# Designing a minibinder for a Pseudonocardia STAS domain

A tryptophan in a loop is the most distinctive residue of this site on a STAS domain-containing protein from Pseudonocardia. Nearby lie an alanine-rich helix and a strand flanked by arginines. The binder is a 65-residue helical miniprotein.

Target sequence: MGETTIRKENATNRSRVRTDRPREDVLRVRVDGELDAAAGASLLRQADAHLAVAGAGWSRVRHVLVDLGTGFTARGAWALHDLRHVARNRGLDVRLIGAARVAPRTVPGVRAVLHGMRNHPDLDSALAELPPSVVVAA

Starting binder: MDREEIIEEYKKEKRKKVPSPEDERILERVFRKLREESEGFTEKEMQGLLFILLQKAYSGELLDD

Predicted complex (target, then binder):
């Protein structure tokens, strides 16, 4: 029981929504657990920052992969709908990872949101289907 | 460098520019958002994010607190 380090206080600075860069032109947004209203707000906030930076020419990101956790609420799914609109306005592609895993537990309105988005079973499958990163021949 | 070190370096750089009291409030909001929203950015991209956040803050388009 002797560990009282700040690192164990993850709830203070930890988000249920984490991001990483599996490829120079790919942003992966991972949802821990259920995509509810709070996680949806975090997803939109973080993704919007990345989309704005990419749209202004500071990054190479052109694909956003939303890696779904265990399910969604209706309010969380609306965040995906909003993300899709924001990304489309900037010419950026948004896709899902794991939507088939969570789809059976969703209501028809949520399914409509998912229907218009390309889904992949895992990260490797998504990366294999994306166009290669733009690489100028040396 | 970890993310917190990069953010602190940016804070020091911006404060060296002799900010007014109004600039201090704006910078505080901007660096709070930079800390909260910088995951997954390279250092160059964080410079871009800082620039964008400053533009939004001064134009009144930076929404939350």
């Amino acid at each position: 029981m002797g560990e009282t380090t700040i690192r164990k206080e993850n709830a203070t600075n930890r988000s249920r929504v984490r991001t990483d860069r599996p490829r120079e032109d790919v942003l992966r947004v991972r949802v821990d657990g259920e995509l509810d209203a709070a996680a949806g707000a975090s997803l939109l906030r973080q993704a919007d920052a990345h989309l704005a930076v990419a749209g202004a020419g500071w990054s190479r990101v052109r694909h956003v992969l939303v890696d779904l956790g265990t399910g969604f609420t209706a309010r969380g799914a609306w965040a995906l709908h909003d993300l899709r609109h924001v990304a489309r306005n900037r010419g950026l592609d948004v896709r899902l990872i794991g939507a088939a895993r969570v789809a059976p537990r969703t209501v028809p309105g949520v399914r409509a949101v998912l229907h218009g988005m390309r889904n992949h079973p895992d990260l490797d499958s998504a990366l294999a289907e994306l166009p290669p990163s733009v690489v100028v021949a040396a | 460098m970890d993310r917190e070190e990069i953010i602190e370096e940016y804070k020091k750089e911006k404060r060296k520019k002799v900010p007014s009291p109004e600039d201090e409030r704006i910078l505080e909001r901007v660096f709070r958002k930079l800390r909260e929203e910088s995951e997954g950015f390279t250092e160059k991209e964080m410079q871009g994010l800082l620039f964008i956040l400053l533009q939004k803050a001064y134009s009144g388009e930076l929404l939350d607190d």

Every structure and binding effect here is computed rather than measured. Each variant changes the binder and is compared with the baseline, the best design so far.

## 1. Phe41→Thr, Gly48→Glu, Ile52→Asp

Our model estimates that these changes sharply diminish binding. In the baseline, loop residue Phe41 rests on target Ala49, His50 and Val53. In helix 3, Ile52 meets target Ala52 and Val53, while Gly48 grazes target Val53 and Trp58. No reliable pose emerges for the variant, plausibly because it trades nonpolar packing for charge beside a greasy patch.

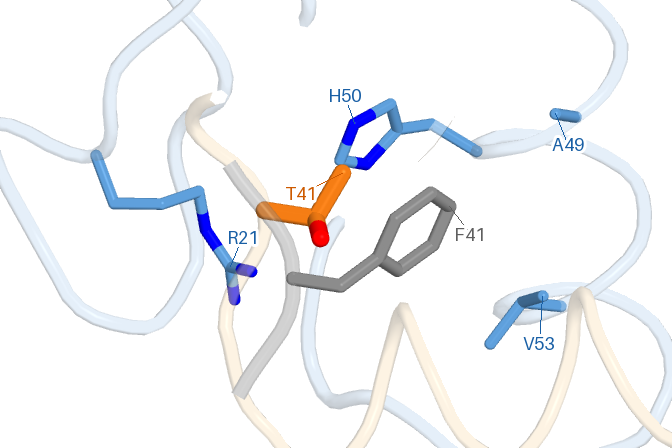
Phe41→Thr overlaid on the baseline pose near target Ala49, His50 and Val53, with the old side chain gray, the new one orange and target residues blue. Throughout, dashed lines are the polar contacts of just the one model drawn; some don't hold up in repeat predictions, and the text doesn't count them.

## 2. Ala57→Gly

Quick pass on Ala57→Gly: it seems to hurt predicted binding badly. Ala57 has no lasting target contact, yet the model can no longer place the binder with confidence. Glycine makes helices more flexible, so helix 3 may be destabilized.

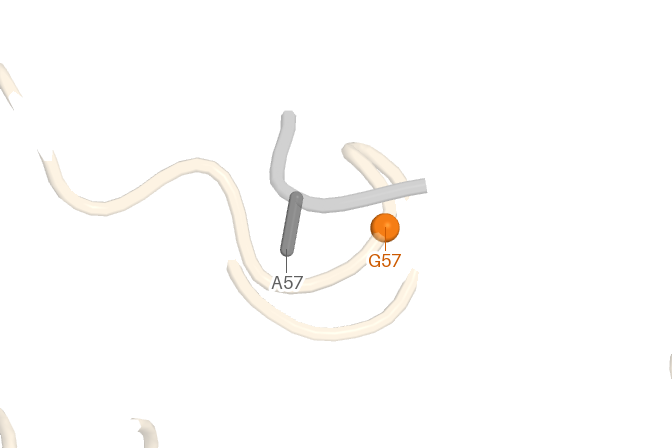
Ala57→Gly, with no target residue close enough to draw.

## 3. Glu39→Lys, Gly40→Leu, Phe41→Arg

The model suggests that this trio leaves affinity far lower than before. Loop residue Glu39 normally forms a salt bridge with target Arg18 and hydrogen bonds with target Thr19 and His50. The Gly40 backbone bonds to target Arg21. Adding positive charge near arginines while removing the Phe41 ring could explain why no convincing pose remains.

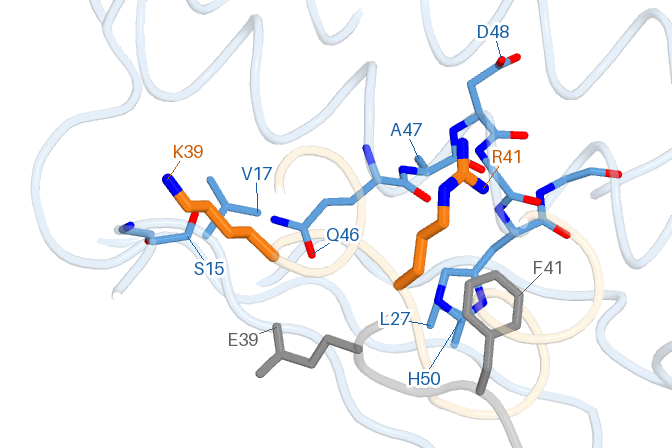
Glu39→Lys and Phe41→Arg overlaid on the baseline pose, near target Val17, Gln46, Ala49 and His50.

## 4. Glu39→Asn

Our model estimates that Glu39→Asn alone weakens binding, and the pose becomes uncertain. Asparagine can hydrogen-bond, but it is shorter and neutral and cannot make the salt bridge to target Arg18. Glutamate's reach, charge or both probably matter.

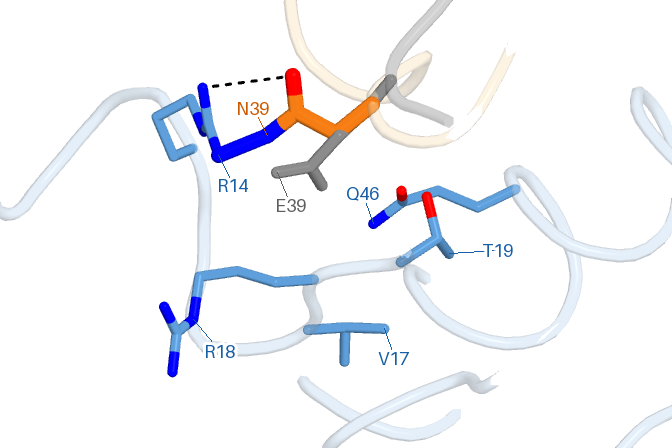
Glu39→Asn beside target Arg14, Val17, Arg18 and Thr19.

## 5. Glu13→Gln

A quick pass on Glu13→Gln predicts weaker binding. Neither residue makes steady contact with the target from this helix 1 position, so the contacts don't explain the drop. The starting design remains the baseline.

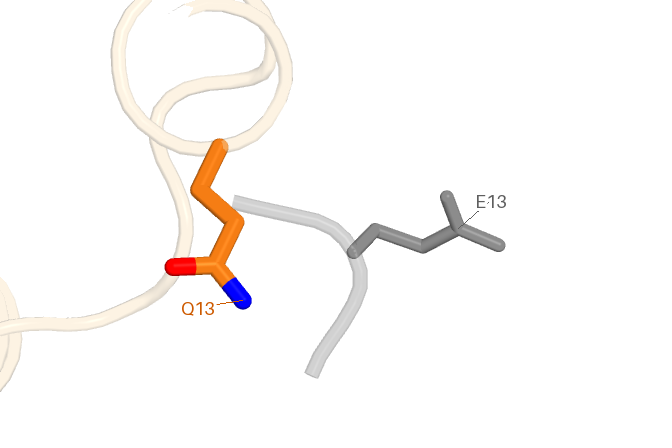
Glu13→Gln with the old binder laid onto the new pose and no target residue within drawing range.

## 6. Glu37→Leu, Ile52→Val, Leu63→Glu

The model suggests that this combination leaves affinity higher than before. In helix 2, Glu37 packs only against target Ala49, whereas Leu37 also reaches target Arg45 and Gln46. Leucine suits an alanine and the nonpolar stems of long polar side chains.

Val52 keeps isoleucine's partners, loop position 63 stays off the interface, and binder Glu45 loses its packing on target Val53. Leu37 is a tempting explanation, but nothing isolates it. All three changes enter the baseline.

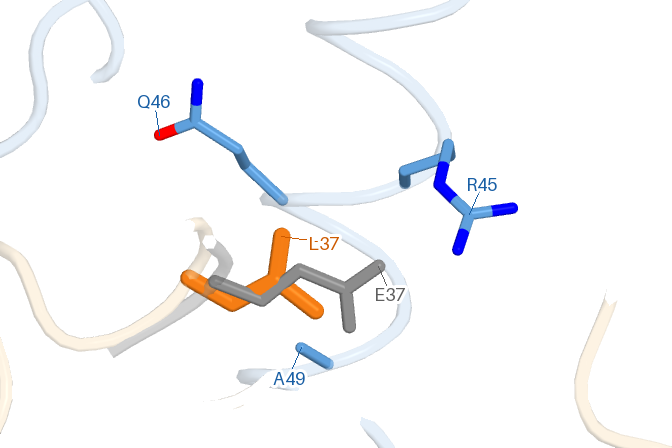
Glu37→Leu against target Arg45, Gln46 and Ala49.

## 7. Ser38→Asn

Our model estimates that Ser38→Asn boosts binding. Neither side chain holds a target contact. Asparagine readily adopts turn conformations and might help shape the loop leading into Glu39, though that is a guess. Asn38 carries forward.

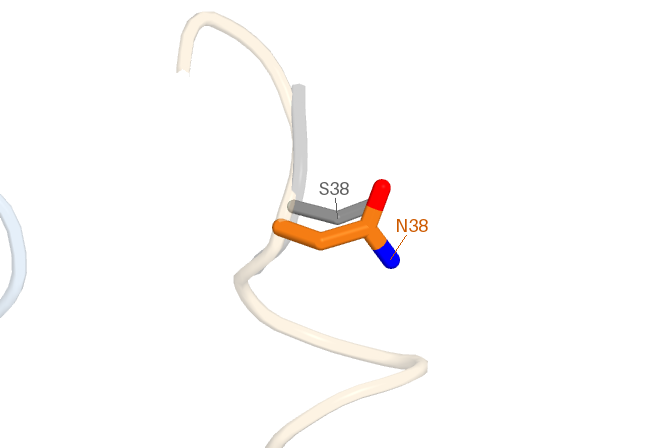
Ser38→Asn, with no target residue near enough to show.

## 8. Leu53→Phe

Quick pass on Leu53→Phe: predicted binding falls steeply. This helix 3 position has no steady target contact either way, but the interface shifts. Binder Asn38 picks up target Val17 and Gln46, while Leu37 loses target Arg45. Glu39 loses its packing on target Arg18 and its bond to the target Thr19 backbone. The larger ring may disturb the binder's own packing.

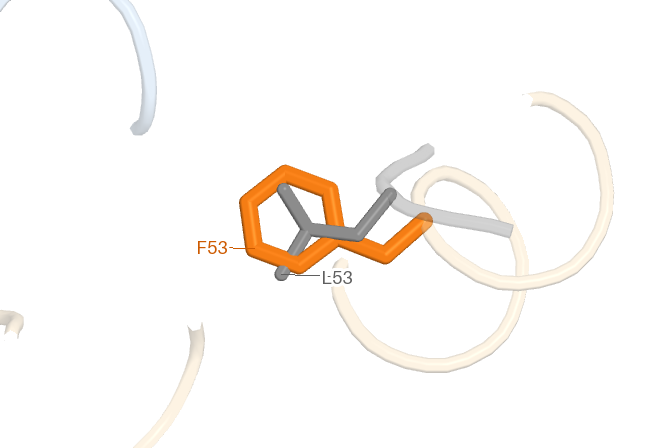
Leu53→Phe, without any target residue close enough to include.

## 9. Lys17→Phe

The model suggests that Lys17→Phe leaves affinity much lower. Position 17, in helix 1, stays clear of the target, so the effect looks indirect. Binder Glu39, Gln47 and Val52 lose packing on target Thr19, Trp58 and Val53, respectively. Binder Lys44 gains target Trp58 and Glu45 regains target Val53, but binder Lys56 lands near target Arg90, a potentially repulsive pairing.

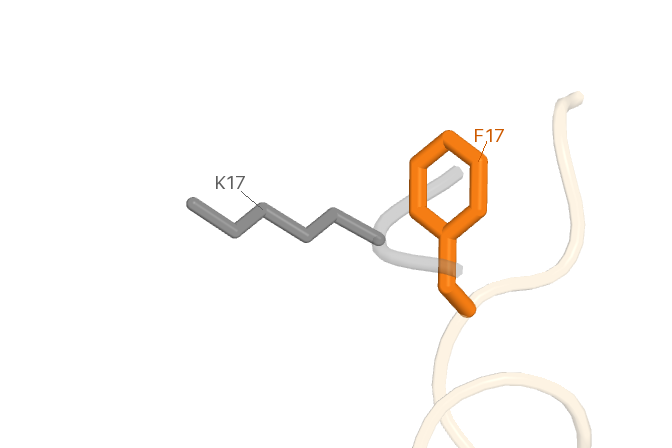
Lys17→Phe with the old binder superposed on the new pose and no target residue in range.

## 10. Val18→Arg, Gln47→Val, Leu53→Phe

Our model estimates that these changes greatly diminish binding. Binder loop position 18 has no steady target contact before or after, and Val47 in helix 3 packs on target Trp58 as Gln47 does. The contacts gained and lost elsewhere match variant 8, making the shared Phe53 the likely cause.

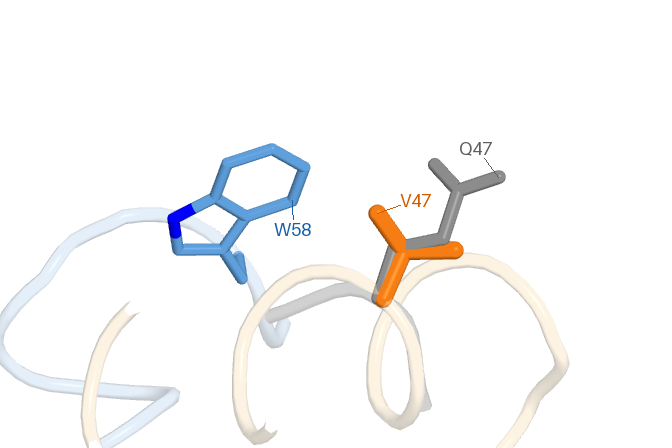
Gln47→Val beside target Trp58.

## 11. Gly40→Asn, Glu45→Arg, Gly48→Ala

A quick pass on this set predicts a large loss of binding, with no dependable pose. Glu45, in helix 3, normally pairs with target Arg21 and packs on target Ser59, so arginine here would replace attraction with repulsion. Filling either glycine position might also crowd the interface.

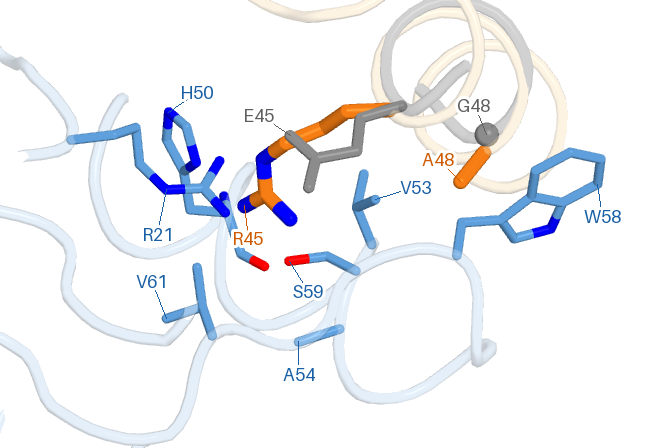
Glu45→Arg and Gly48→Ala overlaid on the baseline pose, near target Arg21, Val53, Trp58 and Ser59.

## 12. Leu37→Lys, Gly40→Gln, Gln47→Leu

The model suggests that these changes leave affinity far below the baseline, and it cannot settle on a pose. Lys37 would bring positive charge to where leucine meets target Arg45. Gln40 may strain the loop that bonds to target Arg21. Leu47 seems chemically reasonable beside target Trp58, but its effect can't be separated out.

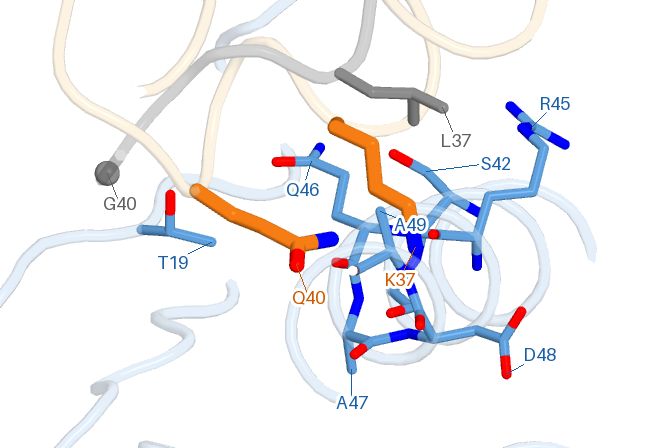
Leu37→Lys and Gly40→Gln overlaid on the baseline pose, near target Thr19, Arg45, Gln46 and Ala49.

## 13. Glu45→Phe, Leu49→Ser, Asp65→Trp

Our model estimates that this group severely weakens binding, leaving no trustworthy pose. Phe45 cannot form a salt bridge with target Arg21, and small, polar Ser49 is a poor substitute for the helix 3 leucine covering target Val53. Terminal Asp65 only brushes target Arg45, so the other two changes are likelier causes.

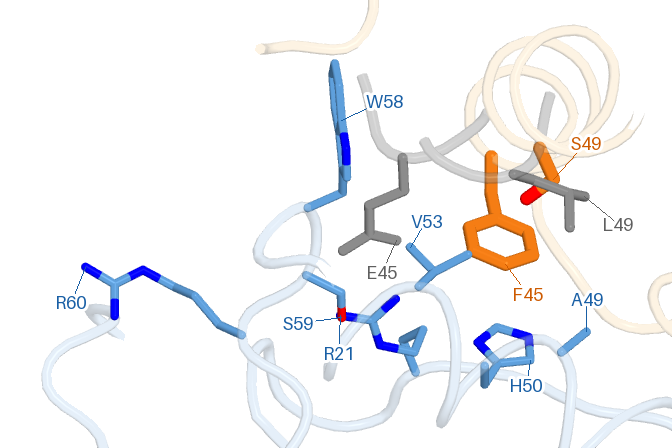
Glu45→Phe and Leu49→Ser overlaid on the baseline pose, near target Arg21, Val53 and Ser59.

## 14. Glu39→Ala, Phe41→Tyr, Glu45→Asp

Quick pass on these three: they seem to hurt predicted binding heavily, and placement is again uncertain. Ala39 lacks the side chain that bonds to the target Thr19 backbone. Tyr41 adds a hydroxyl to the ring lying on the target helix, and the shorter Asp45 may not reach target Arg21. Any of these could contribute.

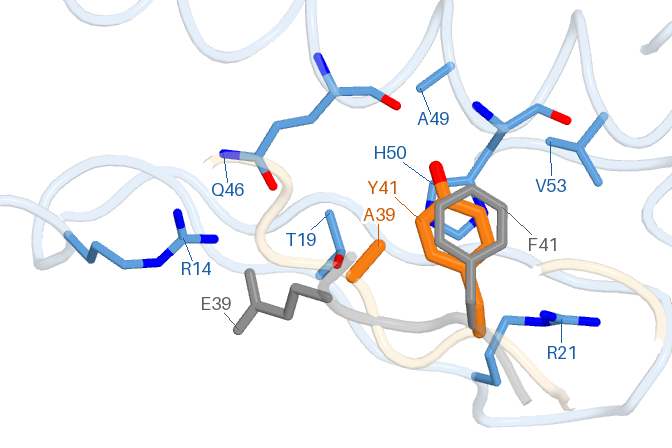
Glu39→Ala and Phe41→Tyr overlaid on the baseline pose, near target Thr19, Ala49, His50 and Val53.

## 15. Phe41→Leu

The model suggests that Phe41→Leu alone leaves affinity far lower, with no well-defined pose. Leucine is still hydrophobic, so greasiness appears insufficient. Target Ala49, His50 and Val53 probably favor phenylalanine's particular size and flat shape, which fits the other replacements here too.

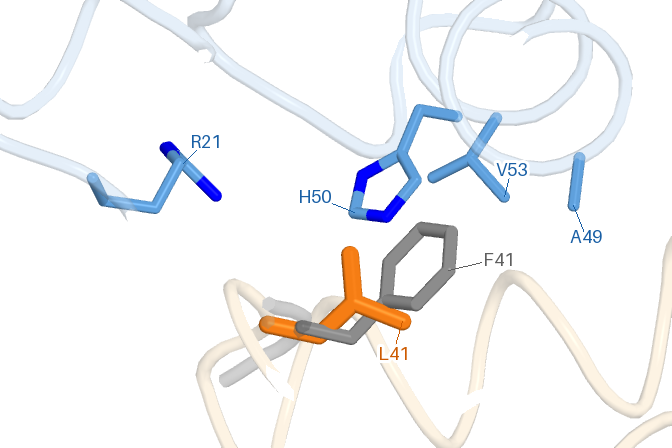
Phe41→Leu near target Arg21, Ala49, His50 and Val53.

## 16. Lys14→Phe

Our model estimates that Lys14→Phe strengthens binding. Neither residue at this helix 1 position keeps a target contact, so the reason is unclear, though better packing within the binder is possible. Phe14 joins the baseline.

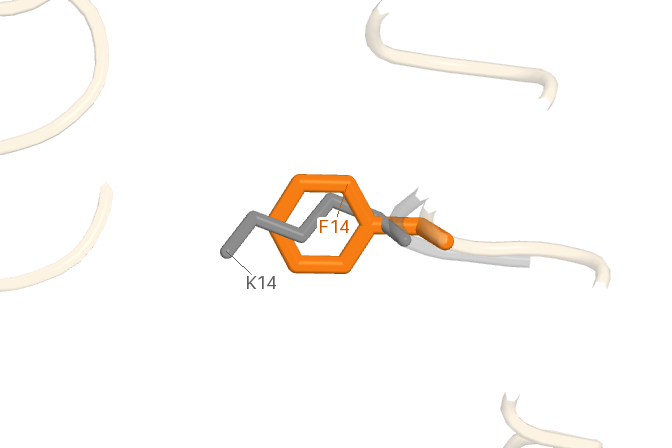
Lys14→Phe with the old binder laid onto the new pose and no target residue close enough to draw.

## What this target wants

The best design is variant 16, which combines Lys14→Phe, Glu37→Leu, Ser38→Asn, Ile52→Val and Leu63→Glu. It has a confidently modelled interface and is predicted to bind far better than the start.

Final binder: MDREEIIEEYKKEFRKKVPSPEDERILERVFRKLRELNEGFTEKEMQGLLFVLLQKAYSGELEDD

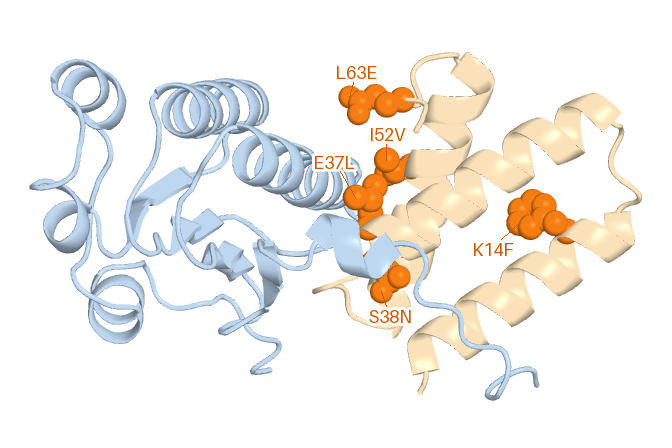
The final complex, with the target pale blue, the binder pale orange and side chains that differ from the start as orange spheres.

The predictions favor nonpolar cover for the target helix. Binder Phe41 lies on target Ala49, His50 and Val53, with Leu49 and Val52 also covering that valine. Binder Leu37 spans target Arg45, Gln46 and Ala49, while binder Gln47 and Phe51 pack against target Trp58.

On the polar side, they favor glutamates at binder positions 39 and 45, facing target Arg18 and Arg21. Binder Gly40 adds a backbone bond to target Arg21. Single changes support Phe41 and Glu39 directly, whereas the case for Leu37, Gly40 and Glu45 rests on contacts and combined changes.

The modelling argues against positive charge facing the target's arginines and against small polar or acidic residues over target Val53. Away from the interface, it favors Phe14 and Asn38 in the binder, and disfavors Gln13, Phe17, Phe53 and Gly57.